User: The target is a DUF1488 domain-containing protein from Burkholderiales: MSNPPFFHDASGSVRFSVMVGGHPVAASIRRETLLYRFHTSENADPLETFGLHVEEIDAAVLRRLACGSPAPVMLREYDLAVAS
The starting nanobody, numbered sequentially like the target, is: EVQLAESGGGLVEPGGSLRLSCAASGRISSIVAIGWGRQAPGKQRELVATITSDGRIFYVDSVKGRFTISRDNAKNTVYLQMNSLKPEDTAVYYCNALYVLGYGRFSVSWGQGTQVTVSS

Folding the sequences together gives this model.
């Protein structure tokens, strides 16, 4: 069972898991990355933004893993510029 | 361990088509994503197309609308249909698989590669 996503204040990131073949893979995405990619306001809730775009975010994690990136996968703006 | 065997590369004129095949063997039930990367001379290897075990498909923007990934689960084979080929598609194409090792660990296998050359 994967842990629910949460906002980690110290890193400024949403931390979450992606289920891959029944196995949770730890990942994170910075609030700034969410703002940049999804064009939200600075006072938007990053967890809400994350939840609205979970399919695209999960796909980016999978692409990083398939290229050999180790977990945890820390997503960058570039990882989300490639459309699914 | 997962072993990958590519085939179908070759020389083709611009606008032409090729179909690549990748046969997977070994611990194939552990595969969670399989697809294709490529490496052109002087460039970094890039992932071109991927299909996940739950059916999600991803392409890099430069090949969308021209390349199609598909799988034949009965043969444990993944195909890349490449249409409308351009000289910039020239590269060594590698089959790639993401698979589980157990205990939350993953590994990646790459095949030996097959050359695709698009020239007039």
């Amino acid at each position: 069972m994967s842990n629910p996503p949460f906002f980690h204040d110290a890193s400024g990131s949403v931390r979450f898991s992606v289920m891959v073949g029944g196995h949770p893979v730890a990942a994170s995405i910075r609030r700034e990355t969410l703002l940049y990619r999804f064009h939200t306001s600075e006072n938007a809730d990053p967890l809400e933004t994350f939840g609205l775009h979970v399919e695209e975010i999960d796909a980016a994690v999978l692409r990083r893993l398939a290229c050999g990136s180790p977990a945890p996968v820390m997503l960058r703006e570039y990882d989300l510029a490639v459309a699914s | 361990e997962v072993q990958l065997a590519e085939s179908g590369g070759g020389l083709v004129e611009p606008g032409g088509s090729l179909r690549l095949s990748c046969a997977a063997s070994g611990r194939i039930s552990s595969i969670v994503a399989i697809g294709w990367g490529r490496q052109a001379p002087g460039k970094q290897r890039e992932l071109v197309a991927t299909i996940t075990s739950d059916g999600r498909i991803f392409y890099v923007d430069s090949v969308k609308g021209r390349f199609t990934i598909s799988r034949d689960n009965a043969k444990n084979t993944v195909y890349l249909q490449m249409n409308s080929l351009k000289p910039e598609d020239t590269a060594v194409y590698y089959c790639n698989a993401l698979y589980v090792l157990g205990y939350g660990r993953f590994s990646v296998s790459w095949g030996q590669g097959t050359q695709v050359t698009v020239s007039s």

Reply: Everything said here about binding is inferred from predicted structures, with nothing measured.

User: What does G104N do in the binder's CDR3?

Reply: Predicted affinity increases. Glycine makes no lasting contact, whereas asparagine hydrogen-bonds to the backbone of target A26 and rests against A26 and A71. Its amide plausibly suits an exposed strand edge. Binder V32, D54 and F106 also gain contacts, and this candidate becomes the running best.

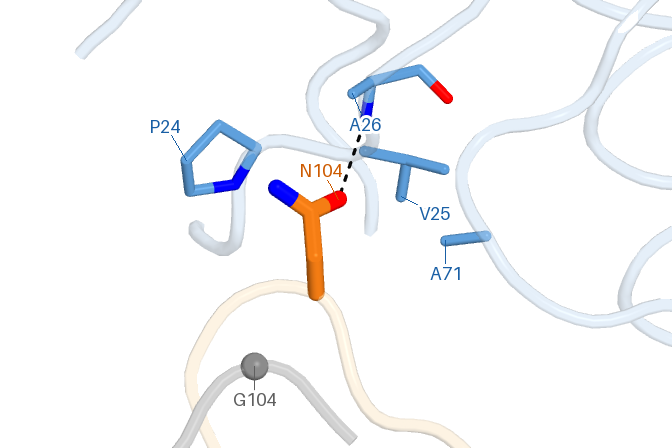
G104N near target A26 and A71, with the old side chain gray, the new one orange and target residues blue. These views use one predicted model apiece and draw its polar contacts as dashes; the discussion ignores those that don't recur across predictions.

User: And V32I, in CDR1?

Reply: It is predicted to be helpful. Isoleucine keeps valine's contacts with target V20 and H23 and also reaches G21, so its extra carbon probably fills space beside that turn. Binder D54 gains a hydrogen bond to the G21 backbone, although binder F106 loses touch with H23. The running best now includes I32.

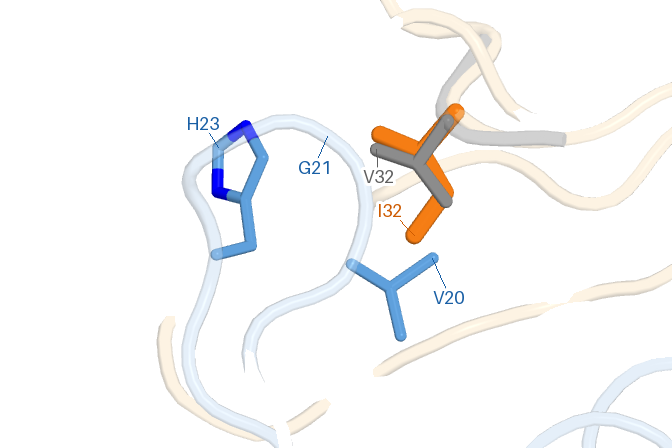
V32I beside target V20, G21 and H23.

User: What about F106L, in CDR3?

Reply: The predicted effect is strongly negative. Phenylalanine lies across target V25, L65 and A71, and with leucine the complex cannot be modelled reliably. This hydrophobic patch may need the ring's breadth, so F106 stays.

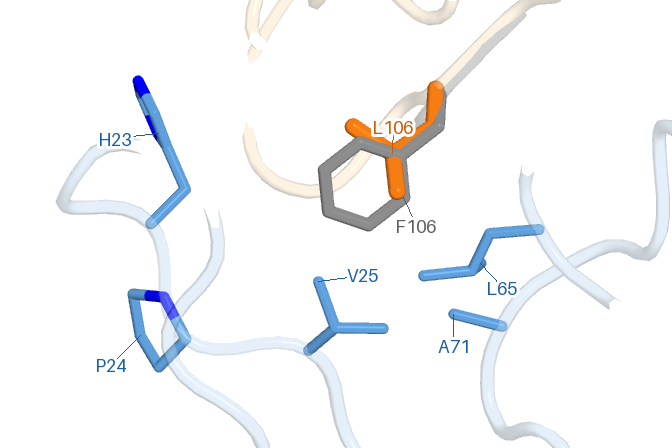
F106L with target V25, L65 and A71.

User: How does I32Y fare?

Reply: Predicted affinity decreases sharply. Isoleucine nestles against target V20, G21 and H23, while tyrosine yields no dependable binding arrangement. Its ring may be too bulky there, and I32 is kept.

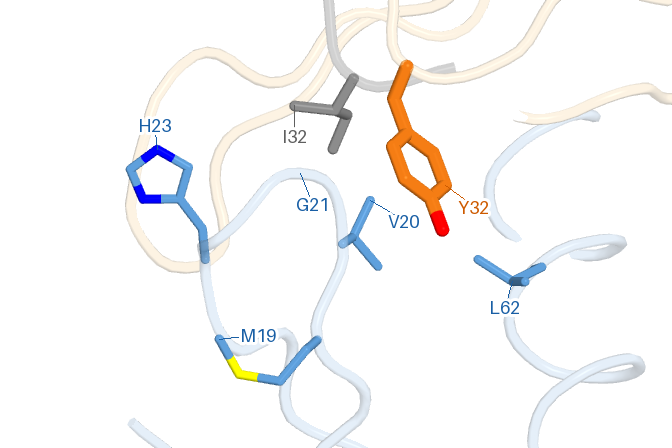
I32Y among target V20, G21 and H23.

User: Suppose S53G in CDR2 comes with V100I and V108Y in CDR3?

Reply: Together they are predicted to be very harmful. In the running best, S53 grazes target G21, V100 meets H23, and V108 covers A66 and G68. The candidate's placement is uncertain, so no single substitution can be blamed, and none is kept.

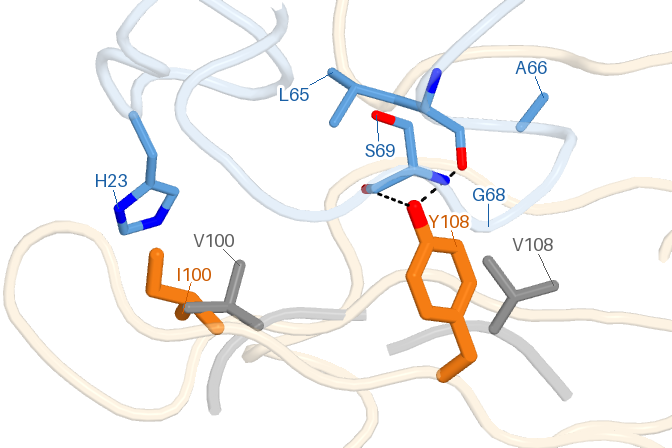
V108Y and V100I with target H23, A66 and G68.

User: What happens with D54L, L98W and V108W?

Reply: Predicted affinity decreases greatly, and the set is dropped. D54L removes the side chain that hydrogen-bonds to target G21, while tryptophans replace smaller residues lying against target L65, A66 and G68. Lost bonding or crowding could be responsible, but the modelled complex is too doubtful to tell.

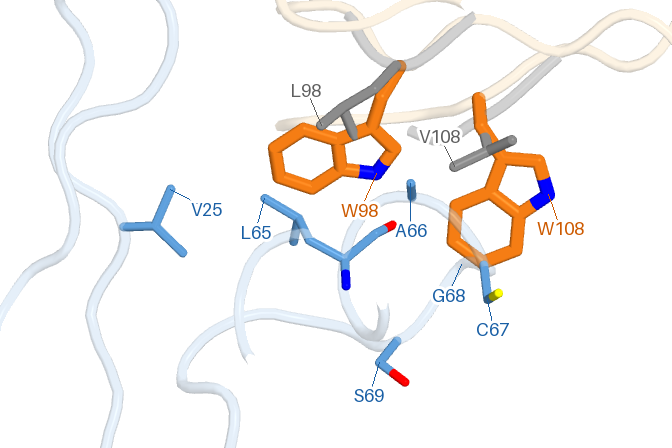
V108W and L98W near target L65, A66 and G68.

User: And L98Y alone, in CDR3?

Reply: This is predicted to be very harmful. Leucine makes a nonpolar contact with L65 on the target's helix, and tyrosine leaves no trustworthy docking. The space probably suits a compact aliphatic group better than a ring, so L98 remains.

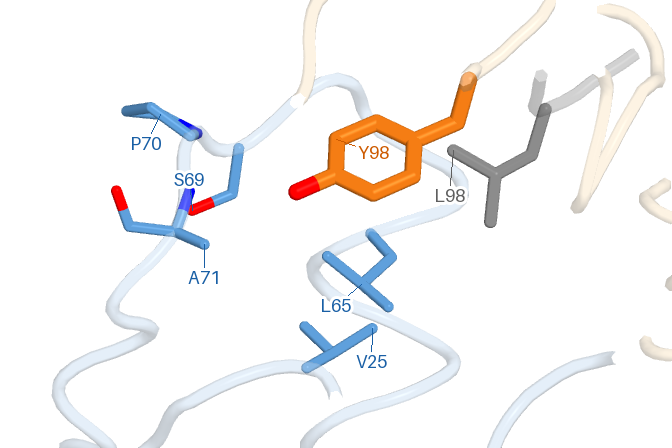
L98Y near target V25 and L65.

User: How about combining I32T, A33P and F58I?

Reply: The combination has a large negative predicted effect and is set aside. Beforehand, I32 sits against the target's turn around G21, A33 brushes L62, and F58 leans on R63. Afterwards, the binder's position is unclear. Threonine offers less nonpolar surface and proline constrains the backbone, but their effects cannot be separated from that of F58I.

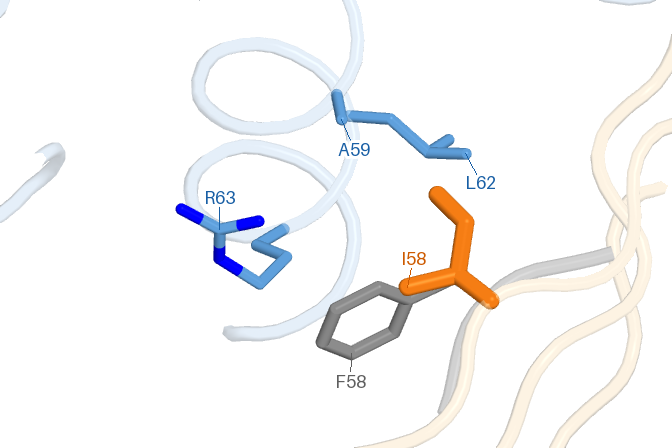
F58I by target A59, L62 and R63.

User: What follows from I32N, R56N and N104A?

Reply: A steep decrease in predicted affinity, so all are discarded. I32N puts a polar group by target V20, while the others replace residues that hydrogen-bond to the backbones of target M19 and A26, respectively. Any of these might matter, but no credible complex emerges to show which.

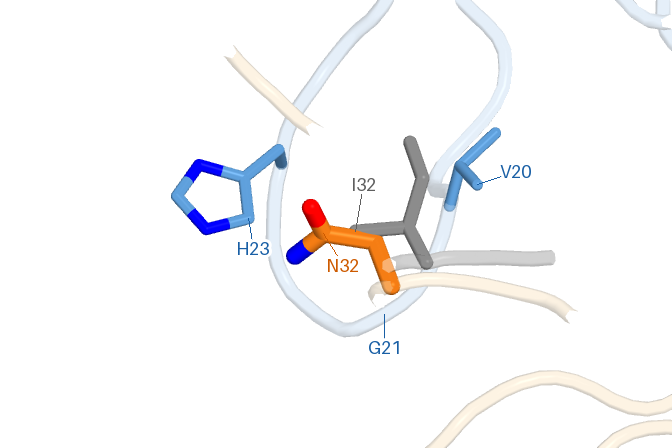
I32N beside target V20, G21 and H23.

User: Does S53L change anything?

Reply: It is predicted to be harmless, with no clear gain. Leucine, like serine, only skims target G21, so its added bulk apparently finds little to cover. The running best keeps serine.

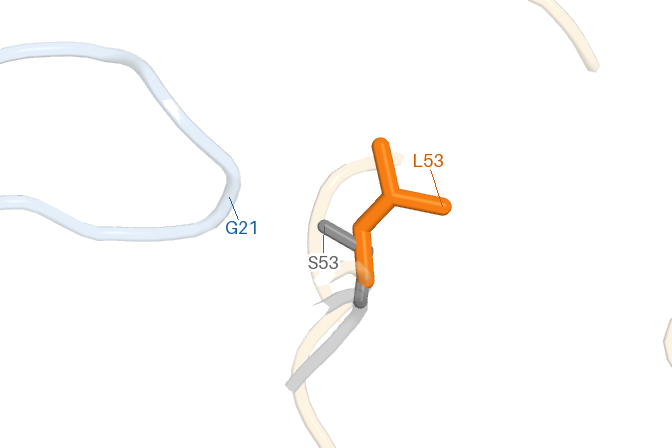
S53L next to target G21.

User: What about N104S?

Reply: Predicted affinity decreases. The hydrogen bond to target A26 and the contacts with A26 and A71 disappear, leaving a faint touch on P24, though binder F58 picks up target L62. Serine is polar but probably too short to replace asparagine, which stays.

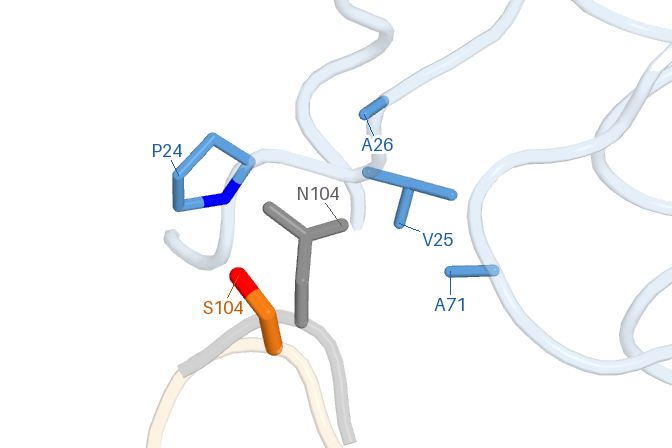
N104S with target P24, A26 and A71.

User: And D54T, in CDR2?

Reply: The predicted effect is negative. Threonine still touches target G21 but loses aspartate's hydrogen bond to its backbone. A carboxylate seems better suited to that turn than a short hydroxyl side chain, and D54 is retained.

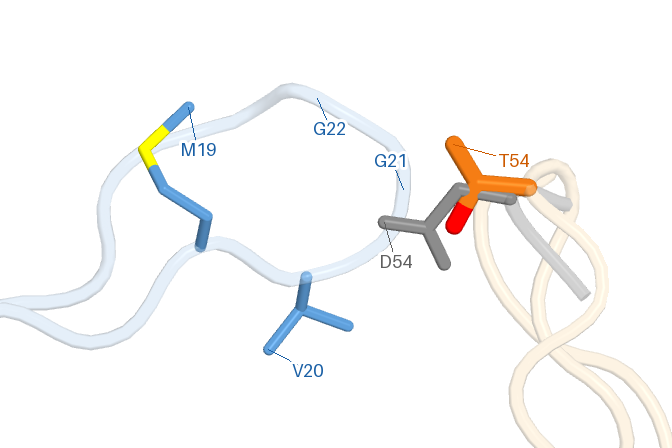
D54T at the target turn containing G21 and G22.

User: How do I28T, S53T and F58L do together?

Reply: They are predicted to be helpful and form the new running best. Binder position 28 stays clear of the target, and position 53 still only grazes G21. At 58, phenylalanine's contact with target R63 gives way to leucine's with A59 and L62, while binder T50 and R56 also reach L62. A closer fit along the helix is a plausible cause, though no candidate isolates F58L.

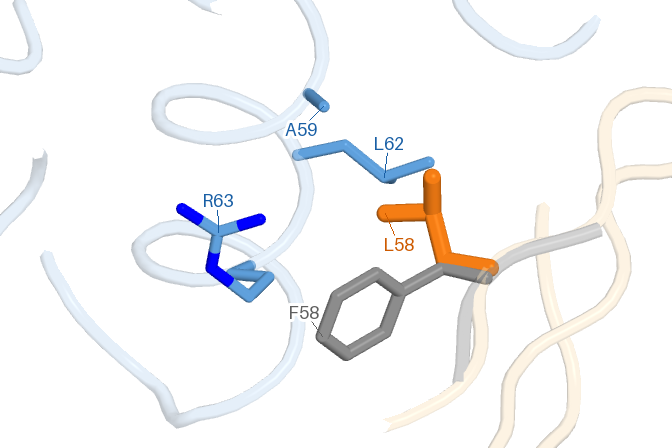
F58L against target A59, L62 and R63.

User: What do T52A, L58V and V108Y do?

Reply: Predicted affinity decreases substantially, so they are not adopted. Alanine loses threonine's contact with target L62 and hardly reaches V20. Valine keeps A59 and L62 and adds R63. Tyrosine trades A66 for L65 and hydrogen-bonds to the target backbone at L65 and S69. Elsewhere, binder T50 shifts from L62 to A66, and binder L47 loses A66. Thinner packing may outweigh the new bonds, but the cause is not isolated.

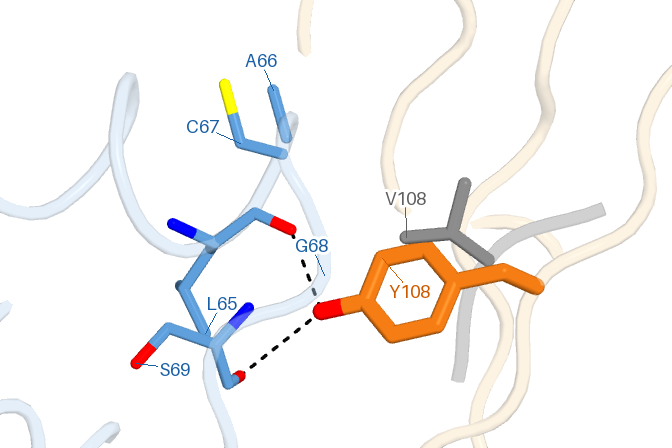
V108Y along target L65, A66, G68 and S69.

User: And Y99R, in CDR3?

Reply: The predicted effect is neutral. Neither tyrosine nor arginine engages the target consistently, which probably explains the tolerance. Y99 stays.

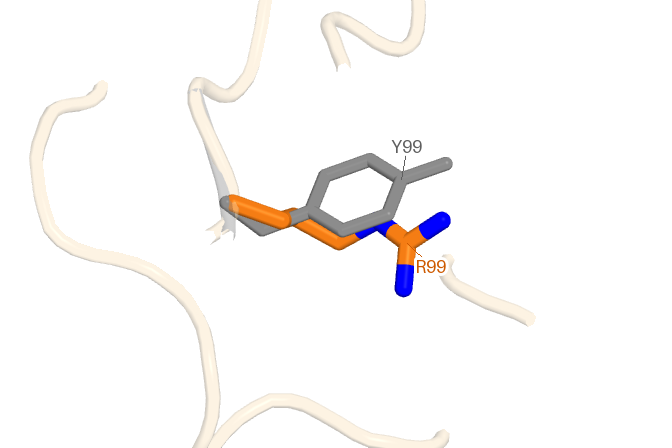
Y99R, with no target residue near enough to draw.

User: Does reversing a charge with R105E matter?

Reply: Predicted affinity is essentially unchanged. This CDR3 position lacks a persistent target partner with either charge, and the running best keeps arginine.

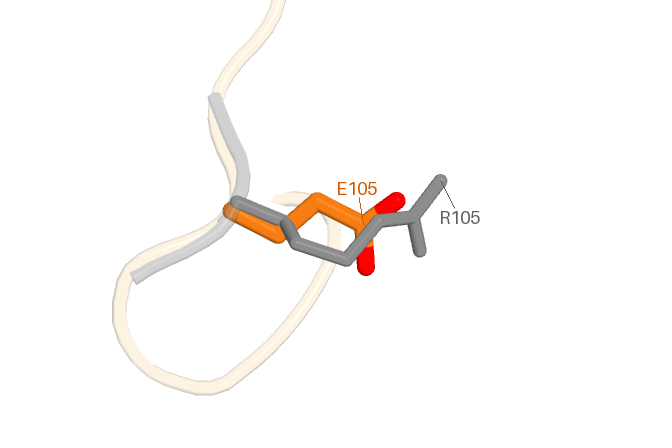
R105E, with no target residue within drawing range.

User: What about T52W, R56Y and L58E, all in CDR2?

Reply: The trio is predicted to be very harmful and is left behind. Tryptophan keeps threonine's contacts with target V20 and L62. Tyrosine holds L62 but loses arginine's hydrogen bond to the M19 backbone. Glutamate gives up A59 and L62 for a salt bridge with R63. Binder I32 also loses V20 and G21, and binder L47 loses R63. The added bulk may displace neighbors, and the salt bridge does not rescue this combination.

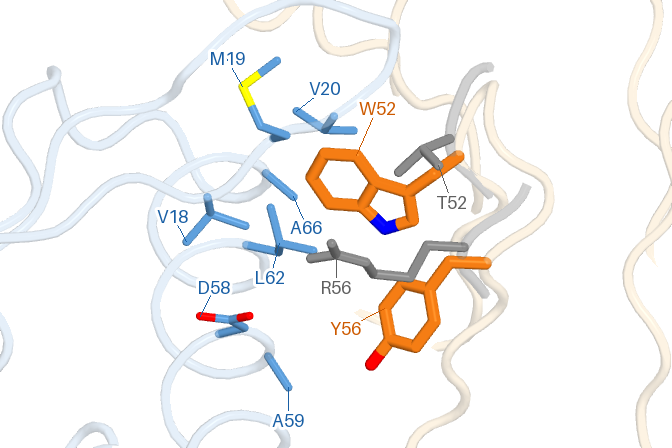
T52W and R56Y near target M19, V20 and L62.

User: How does Y103I turn out?

Reply: It is predicted to be harmless but brings no benefit. Neither side chain at this CDR3 position stays in contact with the target, so Y103 is kept.

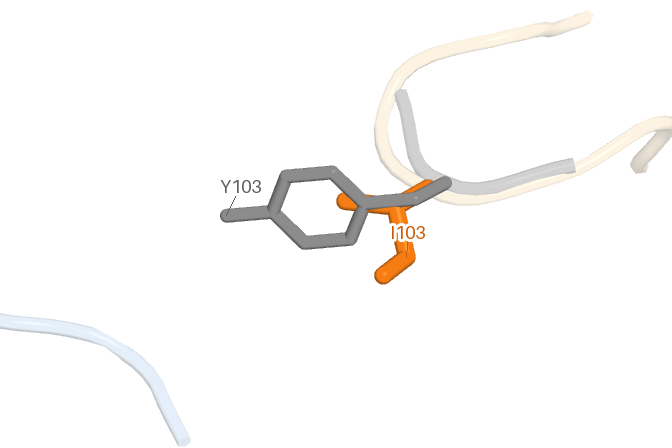
Y103I, with no target residue close enough to show.

User: Which design is best overall?

Reply: The one carrying I28T, V32I, S53T, F58L and G104N. Its predicted affinity is far above the start's, and its interface is modelled with confidence.

Its sequence is: EVQLAESGGGLVEPGGSLRLSCAASGRTSSIIAIGWGRQAPGKQRELVATITTDGRILYVDSVKGRFTISRDNAKNTVYLQMNSLKPEDTAVYYCNALYVLGYNRFSVSWGQGTQVTVSS

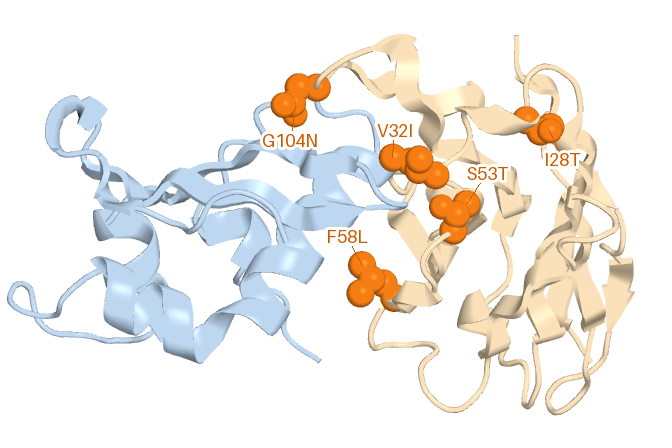
The final complex, with the target pale blue, the binder pale orange and side chains that differ from the start as orange spheres.

User: What does this target want from a binder?

Reply: The predictions favor closely fitting nonpolar side chains, flanked by polar groups that reach the target's backbone. In the binder, that means isoleucine at 32 against target V20 and G21, leucine at 98 against L65, and phenylalanine at 106 across V25, L65 and A71. Binder L47, T50, T52, L58 and V108 line the target's helix and the loop after it, while V100 meets H23.

Among polar contacts, the predictions favor binder N104 and D54, bonding to target A26 and G21. Binder R56 and N96 bond similarly to M19 and A66, though neither is tested alone.

They disfavor tyrosine at binder positions 32 and 98, leucine at 106, serine at 104 and threonine at 54. Large aromatics at 108 appear only in poorly faring combinations, so that warning is less certain. Binder positions 53, 99, 103 and 105 tolerate the single substitutions tried, with no predicted gain.